User: Which surface of the lipocalin-like domain-containing protein from Chitinophaga does this nanobody cover? These are the sequences I'm starting from.
Target: MKKILVLSLLAFTACKKDNATVQQLDYKGKWNISRTISKEYTLNNGDTIFTKNDTSTFEHGAAYIDFQLNNKGGGDVLLYRNGGIDSMSYEAMTHAFFHLDSTLCEITSLADSSFNFNTLIFDNTTVPDKIQVTQDFFILSR
Starting binder: QVQLVESGGGLVQAGGSLRLSCAASGSISSFPAVGWYRQAPGKQRELVAAIILQRLIVYADSVKGRFTLSRDNAKNTVYLQMNSLKPEDTAVYYCNVTQKGRYWGQGTQVTVSS

Structure prediction before any mutation:
Amino acid sequence: MKKILVLSLLAFTACKKDNATVQQLDYKGKWNISRTISKEYTLNNGDTIFTKNDTSTFEHGAAYIDFQLNNKGGGDVLLYRNGGIDSMSYEAMTHAFFHLDSTLCEITSLADSSFNFNTLIFDNTTVPDKIQVTQDFFILSR
Amino acid sequence: QVQLVESGGGLVQAGGSLRLSCAASGSISSFPAVGWYRQAPGKQRELVAAIILQRLIVYADSVKGRFTLSRDNAKNTVYLQMNSLKPEDTAVYYCNVTQKGRYWGQGTQVTVSS
Repeated sequence: MKKILVLSLLAFTACKKDNATVQQLDYKGKWNISRTISKEYTLNNGDTIFTKNDTSTFEHGAAYIDFQLNNKGGGDVLLYRNGGIDSMSYEAMTHAFFHLDSTLCEITSLADSSFNFNTLIFDNTTVPDKIQVTQDFFILSR
Repeated sequence: QVQLVESGGGLVQAGGSLRLSCAASGSISSFPAVGWYRQAPGKQRELVAAIILQRLIVYADSVKGRFTLSRDNAKNTVYLQMNSLKPEDTAVYYCNVTQKGRYWGQGTQVTVSS
């Protein structure tokens, strides 16, 4: 009866705190792009004015993104769409954030066959005292 | 070109507190992302805390609940209040801003003795 409690304590000591390297392995590899949502908007003291809000839908196999990640928090990400290839450098950040080149990315959903993230690109030099945001959402499956 | 100057680092006992400051050469309210990274010797640079779009605040899991990121727009300064410091918080702390590119300060050393 009491020996079961001892085994529970040993299992607890096997848990280690994850780092960004362990987190990134959950989304390593190739993902089909089911849909992208491209948003452009201006932020001005809590007000949001959209200038673009477009959805693109892709047939299975027509577009994909491949996270060729190493175990040191880096790697390469290849984006295949519209007949072109874009290669970007990956840098792990937290369990919910990473960078592709200089672009901040946020993971909004991650499961075995589903992975959603978005990018945030800022440009406050075009419109003084306002922030122009380009945000691309990637809806992925495999 | 954005210039960033960090200050407020130093040596502190475990359980102690420090406040880091980052003075910017431009208006910090015009930067869509600003935050702090750290790098310990032989380790990859990692995010500590950031303010995105002047409202979204993110923290590394290892510092959440202990560190607080804030800003003073009148002084063009970003602050990192670090409480309950641990030896594993020992690193060079860098201020960082994101615009069309990423800009870094020179870094400030934080050393937490056991």

Expert: The modelled site is one face of a strand-rich domain, edged by loops. The target's strands offer greasy and aromatic side chains, among them Phe97, Leu104, Leu120, Ile121 and Phe122, with charged Glu91 and Asp123 nearby. Its loops add mostly polar residues, such as Asn124, Thr125 and Thr126, along with Met93 and Thr94. Structures and binding effects here are all inferred by computation; none has been observed in an experiment. Residues are numbered straight along each chain, not by an antibody scheme. "The parent" means the best design so far, which each candidate is compared with.

User: Take the starting design as the parent, then. Ser30 sits in CDR1 of the binder. What does the mutation S30Q do?

Expert: Predicted affinity stays about the same, so the starting design remains the parent. Neither version gives a pose that can be trusted, so there are no contacts to compare. Glutamine is longer than serine and still polar, but this result can't show whether that matters to the target.

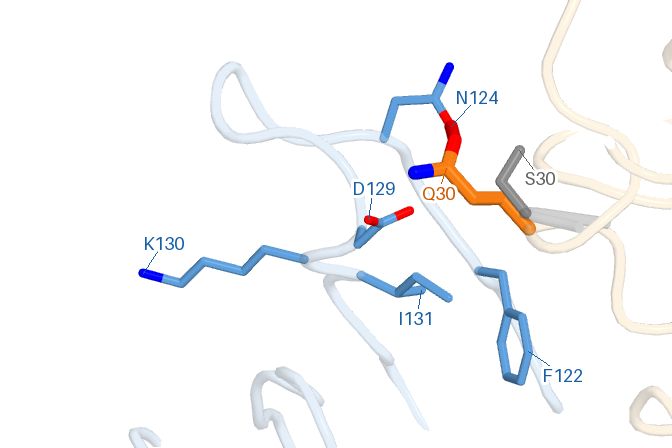
S30Q in CDR1, with the old side chain in gray, the new one in orange and target residues Phe122, Asn124, Asp129, Lys130 and Ile131 in blue. Each close-up shows one of several predicted models, with close polar atoms joined by dashes; the text counts only contacts that most of the models share.

User: Two positions along in the same loop is Pro32. How does P32A compare with the parent?

Expert: It ranks far better and becomes the new parent. The starting design has no dependable pose, so what Pro32 did at the interface is unknown. In the new model, Ala32 rests against the target's Phe122. One plausible reason is size: alanine is smaller than proline and may let the loop sit close to that aromatic ring.

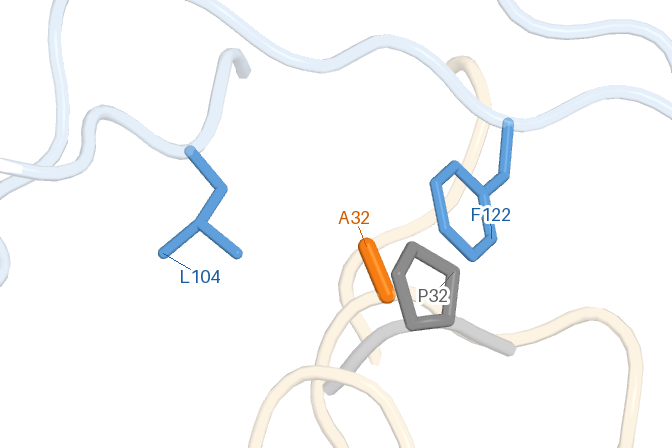
P32A in CDR1, shown with target residues Leu104 and Phe122.

User: Now CDR3. Lys100 carries a positive charge, and K100L replaces it with a greasy side chain. What happens?

Expert: The modelled interaction gets weaker, and the parent stays. In the parent, Lys100 forms a salt bridge with the target's Asp123, touches Ile121, and pairs backbone to backbone with Phe122. Leu100 keeps only a packing contact with Asp123. New contacts from Ser30 to Asn124 and from Leu53 to Leu104 don't make up the difference, and Gln99 loses its contact with Phe122. The likely cause is charge: leucine can't answer the acid at Asp123.

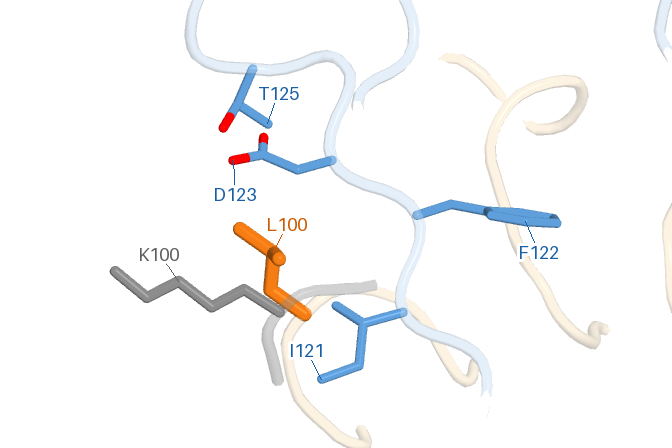
K100L in CDR3, shown with target residues Ile121, Phe122, Asp123 and Thr125.

User: Ala50 is at the start of CDR2. What does the larger side chain in A50L do there?

Expert: Predicted affinity falls sharply, so the parent is kept. Ala50 makes only a slight contact with the target's Met93, and the model of the Leu50 candidate settles on no reliable pose. Leucine's extra bulk may not fit in that spot, though without a pose this remains a guess.

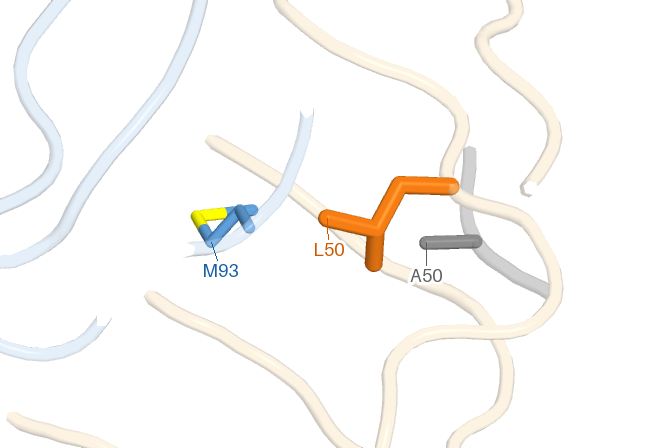
A50L in CDR2, shown with target residue Met93.

User: Next, three mutations at once: S30I in CDR1, L56F in CDR2 and T98V in CDR3. How does the combination fare?

Expert: Far worse than the parent, which stays in place. In the parent, Ser30 hydrogen-bonds to the target's Asn124 and touches Ile131, Leu56 lies against Phe97, and Thr98 hydrogen-bonds to His99 while touching Leu104. The candidate has no trustworthy pose, so none of its contacts can be read. S30I and T98V each remove a hydroxyl group, which may contribute, but the trial can't divide the blame among the three.

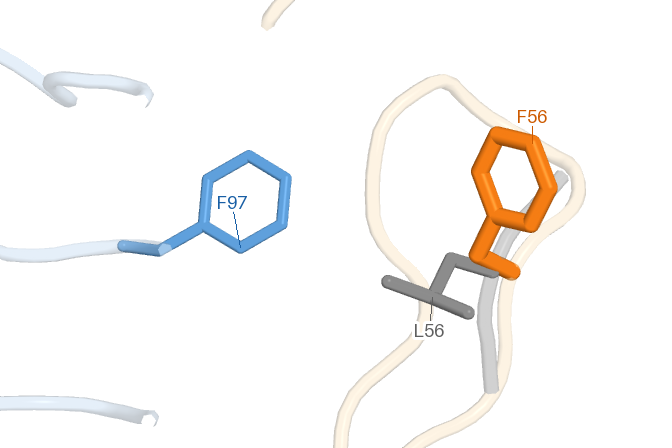
L56F in CDR2, with the candidate laid onto the parent's pose and target residue Phe97 shown.

User: Back to a single change in CDR3. What does Q99S do, swapping one polar side chain for a much shorter one?

Expert: This candidate ranks better and becomes the parent. Gln99 packs against the target's Phe122 and hydrogen-bonds to Asn124, whereas Ser99 only grazes Ile121 and Phe122. On contacts alone the shorter residue looks poorer, so the listed interactions don't explain the gain.

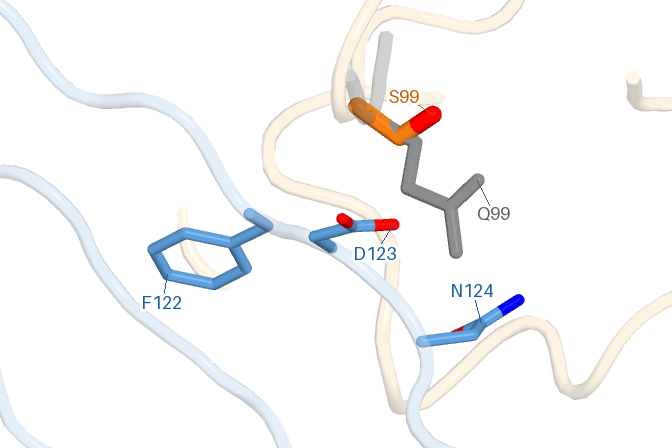
Q99S in CDR3, shown with target residues Phe122, Asp123 and Asn124.

User: With Ser99 in the parent, consider A32Y in CDR1, I52Y in CDR2 and R102K in CDR3 together. What is the prediction?

Expert: A large drop in predicted affinity, so the parent is unchanged. Ala32 touches the target's Phe122; Tyr32 reaches Thr103 and Phe122 and hydrogen-bonds to the backbone of Leu104 and Leu120. Ile52 leaves Met93 and Phe97, and Tyr52 instead meets His99, with a hydrogen bond, and Leu104. Arg102 holds a salt bridge with Glu91 and touches His99 and Ser102, while Lys102 keeps only the salt bridge. The whole pose also shifts, and contacts from Ser30 to Ile131 and from Leu53 to Phe97 disappear. Two bulky tyrosines may force that shift, but no single mutation can be singled out.

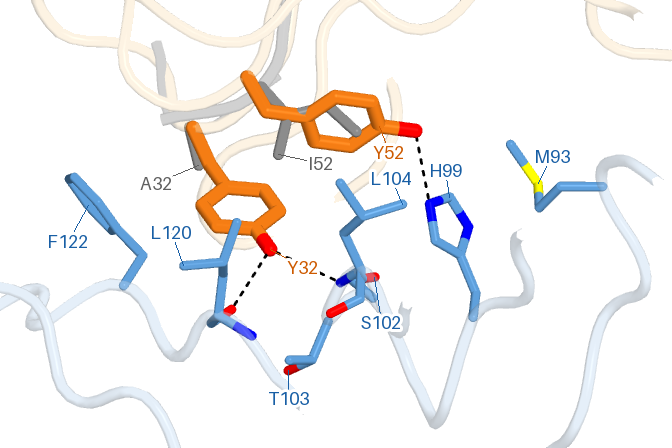
A32Y and I52Y, shown with target residues Met93, His99, Ser102, Thr103, Leu104, Leu120 and Phe122.

User: Here is another trio, all in CDR2: I52Y, Q54V and V58N. What becomes of the interface?

Expert: The modelled interaction gets much weaker, and the parent holds. In the parent, Ile52 packs on the target's Met93 and Phe97, Gln54 lies at the fringe of Phe122 and Ile131, and Val58 touches Thr94. No pose for the candidate is dependable enough to show what replaces them. I52Y and V58N both put more polar side chains where greasy ones made contact, which might hurt, but the effects can't be separated.

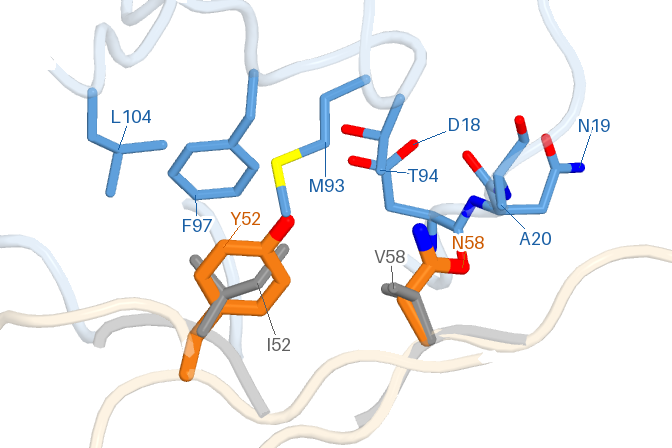
I52Y and V58N in CDR2, with the candidate laid onto the parent's pose and target residues including Met93, Thr94, Phe97 and Leu104 shown.

User: S30I came up earlier as part of a trio. What does it do alone on the current parent?

Expert: It ranks worse, so Ser30 stays. Ser30 hydrogen-bonds to the target's Asn124 and touches Ile131. Ile30 still lies against both residues but has lost the hydrogen bond. That fits a simple inference: a purely greasy side chain can't satisfy polar Asn124.

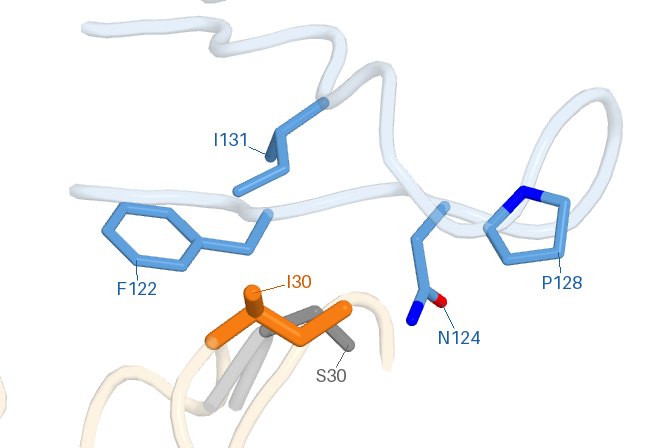
S30I in CDR1, shown with target residues Phe122, Asn124, Pro128 and Ile131.

User: What about three CDR3 mutations together: T98L, K100R and G101E?

Expert: Predicted affinity falls a long way, and the parent remains. It has Thr98 hydrogen-bonded to the target's His99, Lys100 in a salt bridge with Asp123 and in contact with Ile121 and Phe122, and Gly101 just brushing Ser102. The candidate yields no reliable pose. K100R preserves the positive charge, so loss of charge there is not an obvious culprit. T98L removes a polar group and G101E adds a bulky negative one; either could matter, and the trial doesn't say which.

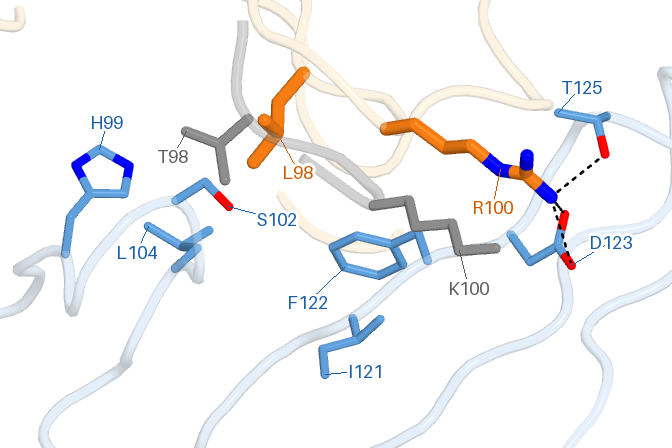
T98L and K100R in CDR3, shown with target residues including His99, Leu104, Ile121, Phe122 and Asp123.

User: Position 99 now holds serine. How does an aromatic residue do there, as in S99F?

Expert: Worse than the parent, which is kept. Ser99 has only marginal contact with the target's Ile121 and Phe122. Phe99 makes more, packing on Phe122, Asp123 and Asn124, yet the neighbouring Lys100 loses its touch on Ile121. The ring's bulk may be disturbing a better-placed neighbour.

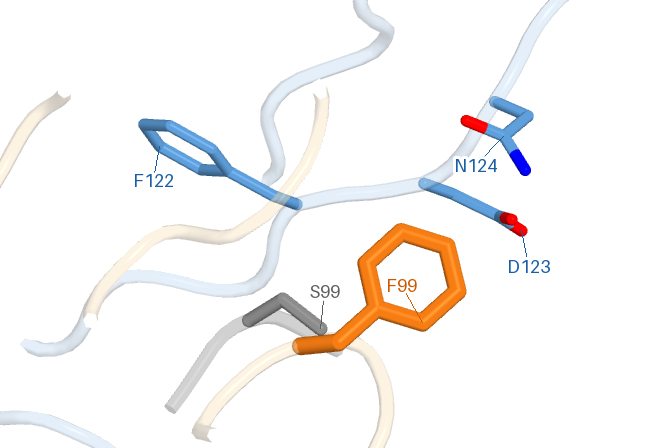
S99F in CDR3, shown with target residues Phe122, Asp123 and Asn124.

User: Ser30 again, this time with a polar replacement, S30N. Does the ranking move?

Expert: Hardly at all, and the parent stays as it was. Asn30 gives up the hydrogen bond to the target's Asn124 but still packs on Asn124 and Ile131, and the binder's Phe31 gains a contact with Asn124. These small trades may roughly cancel.

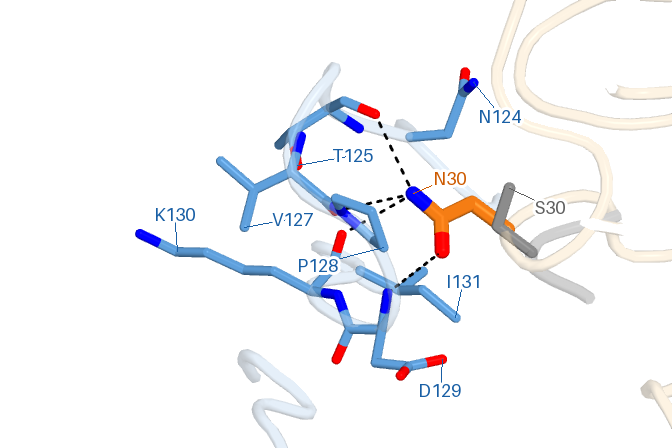
S30N in CDR1, shown with target residues including Asn124, Thr125, Val127, Lys130 and Ile131.

User: Now combine S27Y and S30Q in CDR1 with V58T in CDR2. How does that candidate rank?

Expert: It ranks better and is the new parent. Ser27 has no steady contact with the target, while Tyr27 packs on Thr126 and Pro128. Gln30 replaces Ser30's hydrogen bond to Asn124 with several others, to Thr125 and to the backbone of Thr125, Val127 and Lys130, and it also packs on Asn124, Thr125 and Ile131. Ser29 gains a hydrogen bond to the backbone of Pro128. At position 58, valine and threonine both touch Thr94. The longer CDR1 side chains probably help by reaching more of the target's polar loop, but the three mutations were not tested apart on this parent.

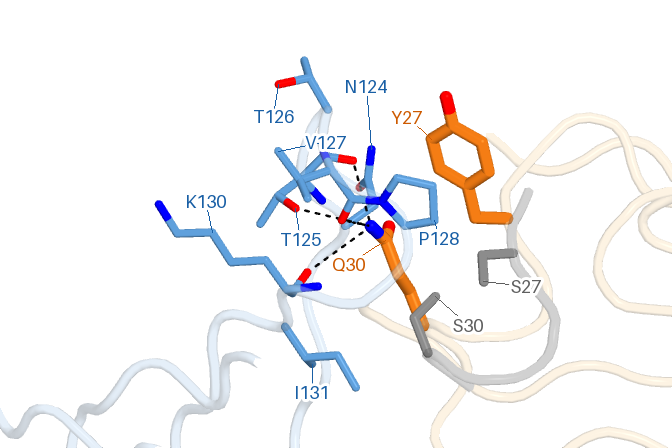
S27Y and S30Q in CDR1, shown with target residues including Asn124, Thr125, Thr126, Val127, Pro128 and Lys130.

User: Leu56 in CDR2 is next. What does L56I do, exchanging one greasy side chain for another of the same size?

Expert: Predicted affinity is essentially level, so the parent carries on. Both Leu56 and Ile56 pack on the target's Phe97. The two side chains are alike in size and polarity, which probably explains the tie.

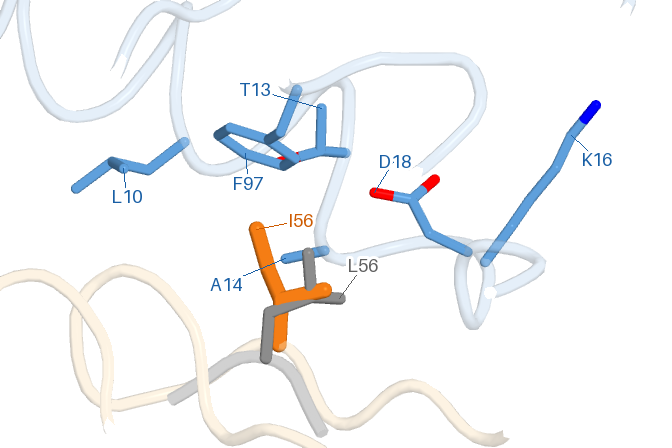
L56I in CDR2, shown with target residues including Asp18 and Phe97.

User: At position 99, what happens with S99N?

Expert: There is no real change in rank, and the parent keeps its serine. In this parent, Ser99 hydrogen-bonds to the backbone of the target's Phe122. Asn99 packs on Phe122 instead and hydrogen-bonds to Asn124. One polar contact appears to stand in for another.

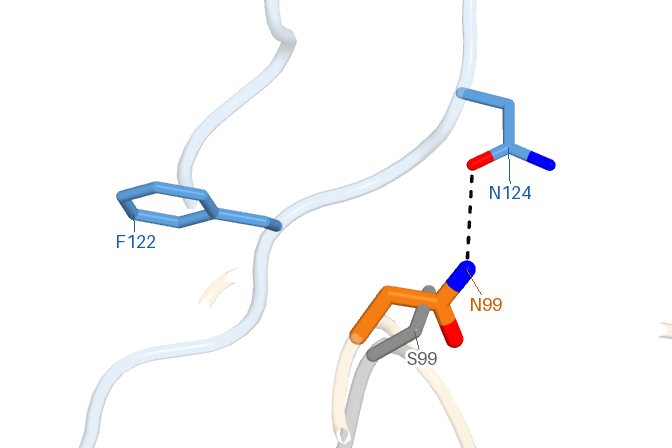
S99N in CDR3, shown with target residues Phe122 and Asn124.

User: Arg102 is at the end of CDR3. What is the effect of R102N, which is shorter and uncharged?

Expert: The candidate ranks worse, and Arg102 is retained. Arg102 forms a salt bridge with the target's Glu91 and packs on His99 and Ser102. Asn102 keeps only Ser102, although Thr98 gains a contact with Leu104. Losing the positive charge opposite Glu91 is the likeliest reason.

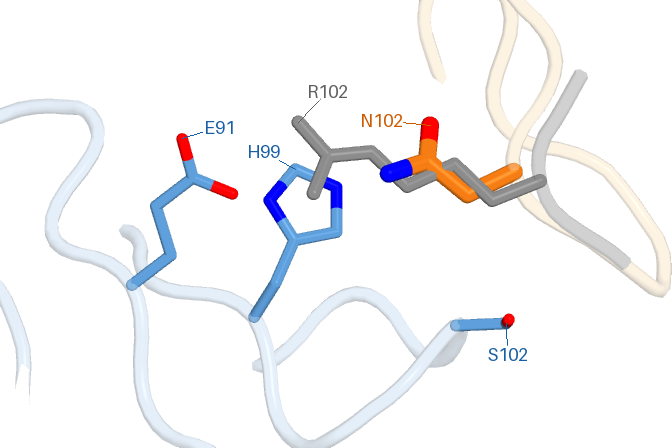
R102N in CDR3, shown with target residues Glu91, His99 and Ser102.

User: Gly101 lies between those two charged residues. What does G101S do?

Expert: Almost nothing: its predicted affinity matches the parent's, which stays. Glycine and serine each make the same faint contact with the target's Ser102. Elsewhere, Gln44 in the binder's framework gains a hydrogen bond to the backbone of Lys72, with no visible benefit to the ranking.

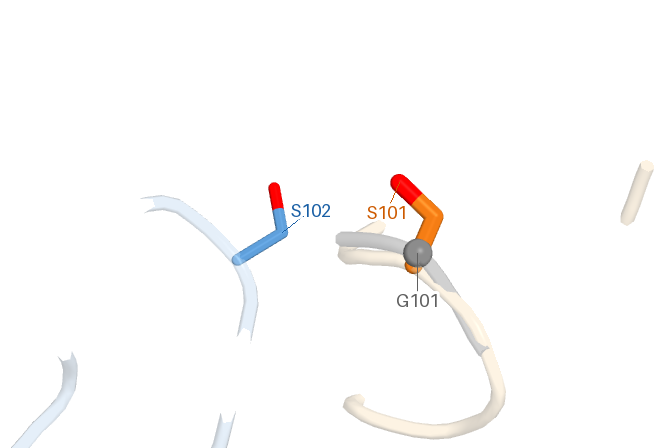
G101S in CDR3, shown with target residue Ser102.

User: And F31T with A32V in CDR1, plus T58S in CDR2?

Expert: The modelled interaction gets weaker, so the parent is not replaced. Phe31 and Thr31 both barely meet the target's Phe122. Val32 touches Leu104, Leu120 and Ile121 as well as Phe122, which is more than Ala32 manages. Ser58 swaps the contact with Thr94 for a hydrogen bond to the backbone of Asp18. Meanwhile, Gln30 loses Ile131 and Leu53 loses Phe122. Those losses may outweigh the gains, but the source of the decline can't be pinned to one mutation.

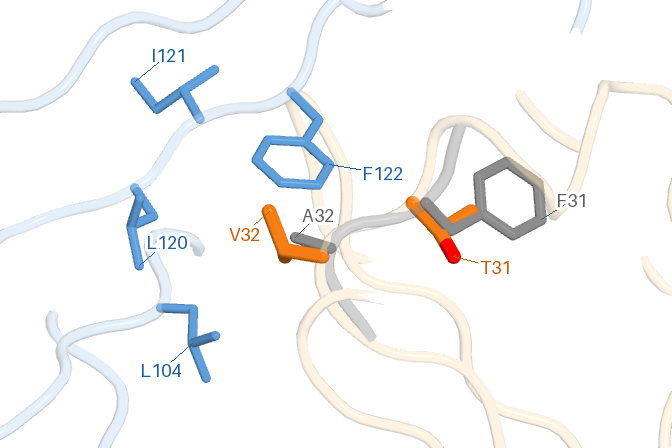
F31T and A32V in CDR1, shown with target residues Leu104, Leu120, Ile121 and Phe122.

User: Which design stands as the overall best?

Expert: The one that brought in S27Y, S30Q and V58T, on top of P32A and Q99S. It is predicted to rank far better than the starting design, and its modelled interface is confident, though whether it really binds is unknown.
Final binder: QVQLVESGGGLVQAGGSLRLSCAASGYISQFAAVGWYRQAPGKQRELVAAIILQRLITYADSVKGRFTLSRDNAKNTVYLQMNSLKPEDTAVYYCNVTSKGRYWGQGTQVTVSS

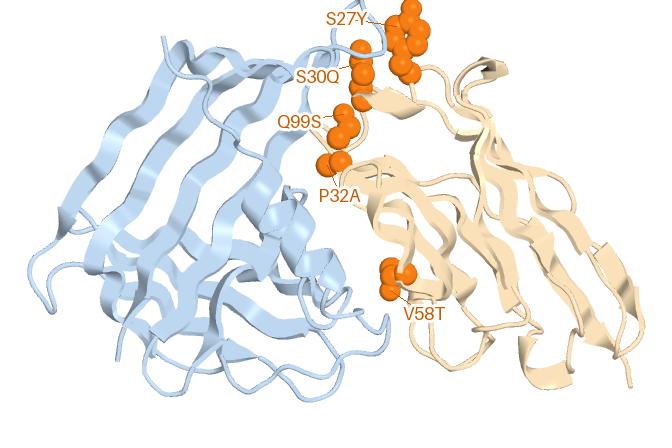
The whole final complex, with the target in pale blue, the binder in pale orange and the side chains that differ from the start as orange spheres.

User: So what does this target want from a binder?

Expert: The predictions favor positive charge at two CDR3 positions. Lys100 faces Asp123 and Arg102 faces Glu91, and an uncharged replacement at either ranks worse. Arginine at 100 and lysine at 102 appeared only in combinations that fell, so those swaps remain unsettled.

In CDR1, position 30 favors a polar side chain: serine and asparagine rank alike, glutamine belongs to an improved trio, and isoleucine alone does worse. Tyr27 came with that same trio, so its own share is unknown. Position 32 favors small alanine over proline; valine and tyrosine there appeared only in groups that lost ground.

In CDR2, greasy side chains cover the target's Met93, Phe97 and neighbouring strand residues. Ile52 and Leu53 do this in the final model, and leucine or isoleucine serves equally at 56. Position 50 should stay small, since leucine there is predicted to be very costly. Thr58 is acceptable, but its separate effect is untested.

Position 99 favors a small polar residue: serine ranks above glutamine and level with asparagine, while phenylalanine does worse despite touching more of the target. Thr98 hydrogen-bonds to His99, and its greasy replacements were seen only in failing combinations. Position 101 tolerates glycine or serine. The broader caution is to avoid adding bulk merely to gain contacts, because in these predictions more contact does not always mean a better rank.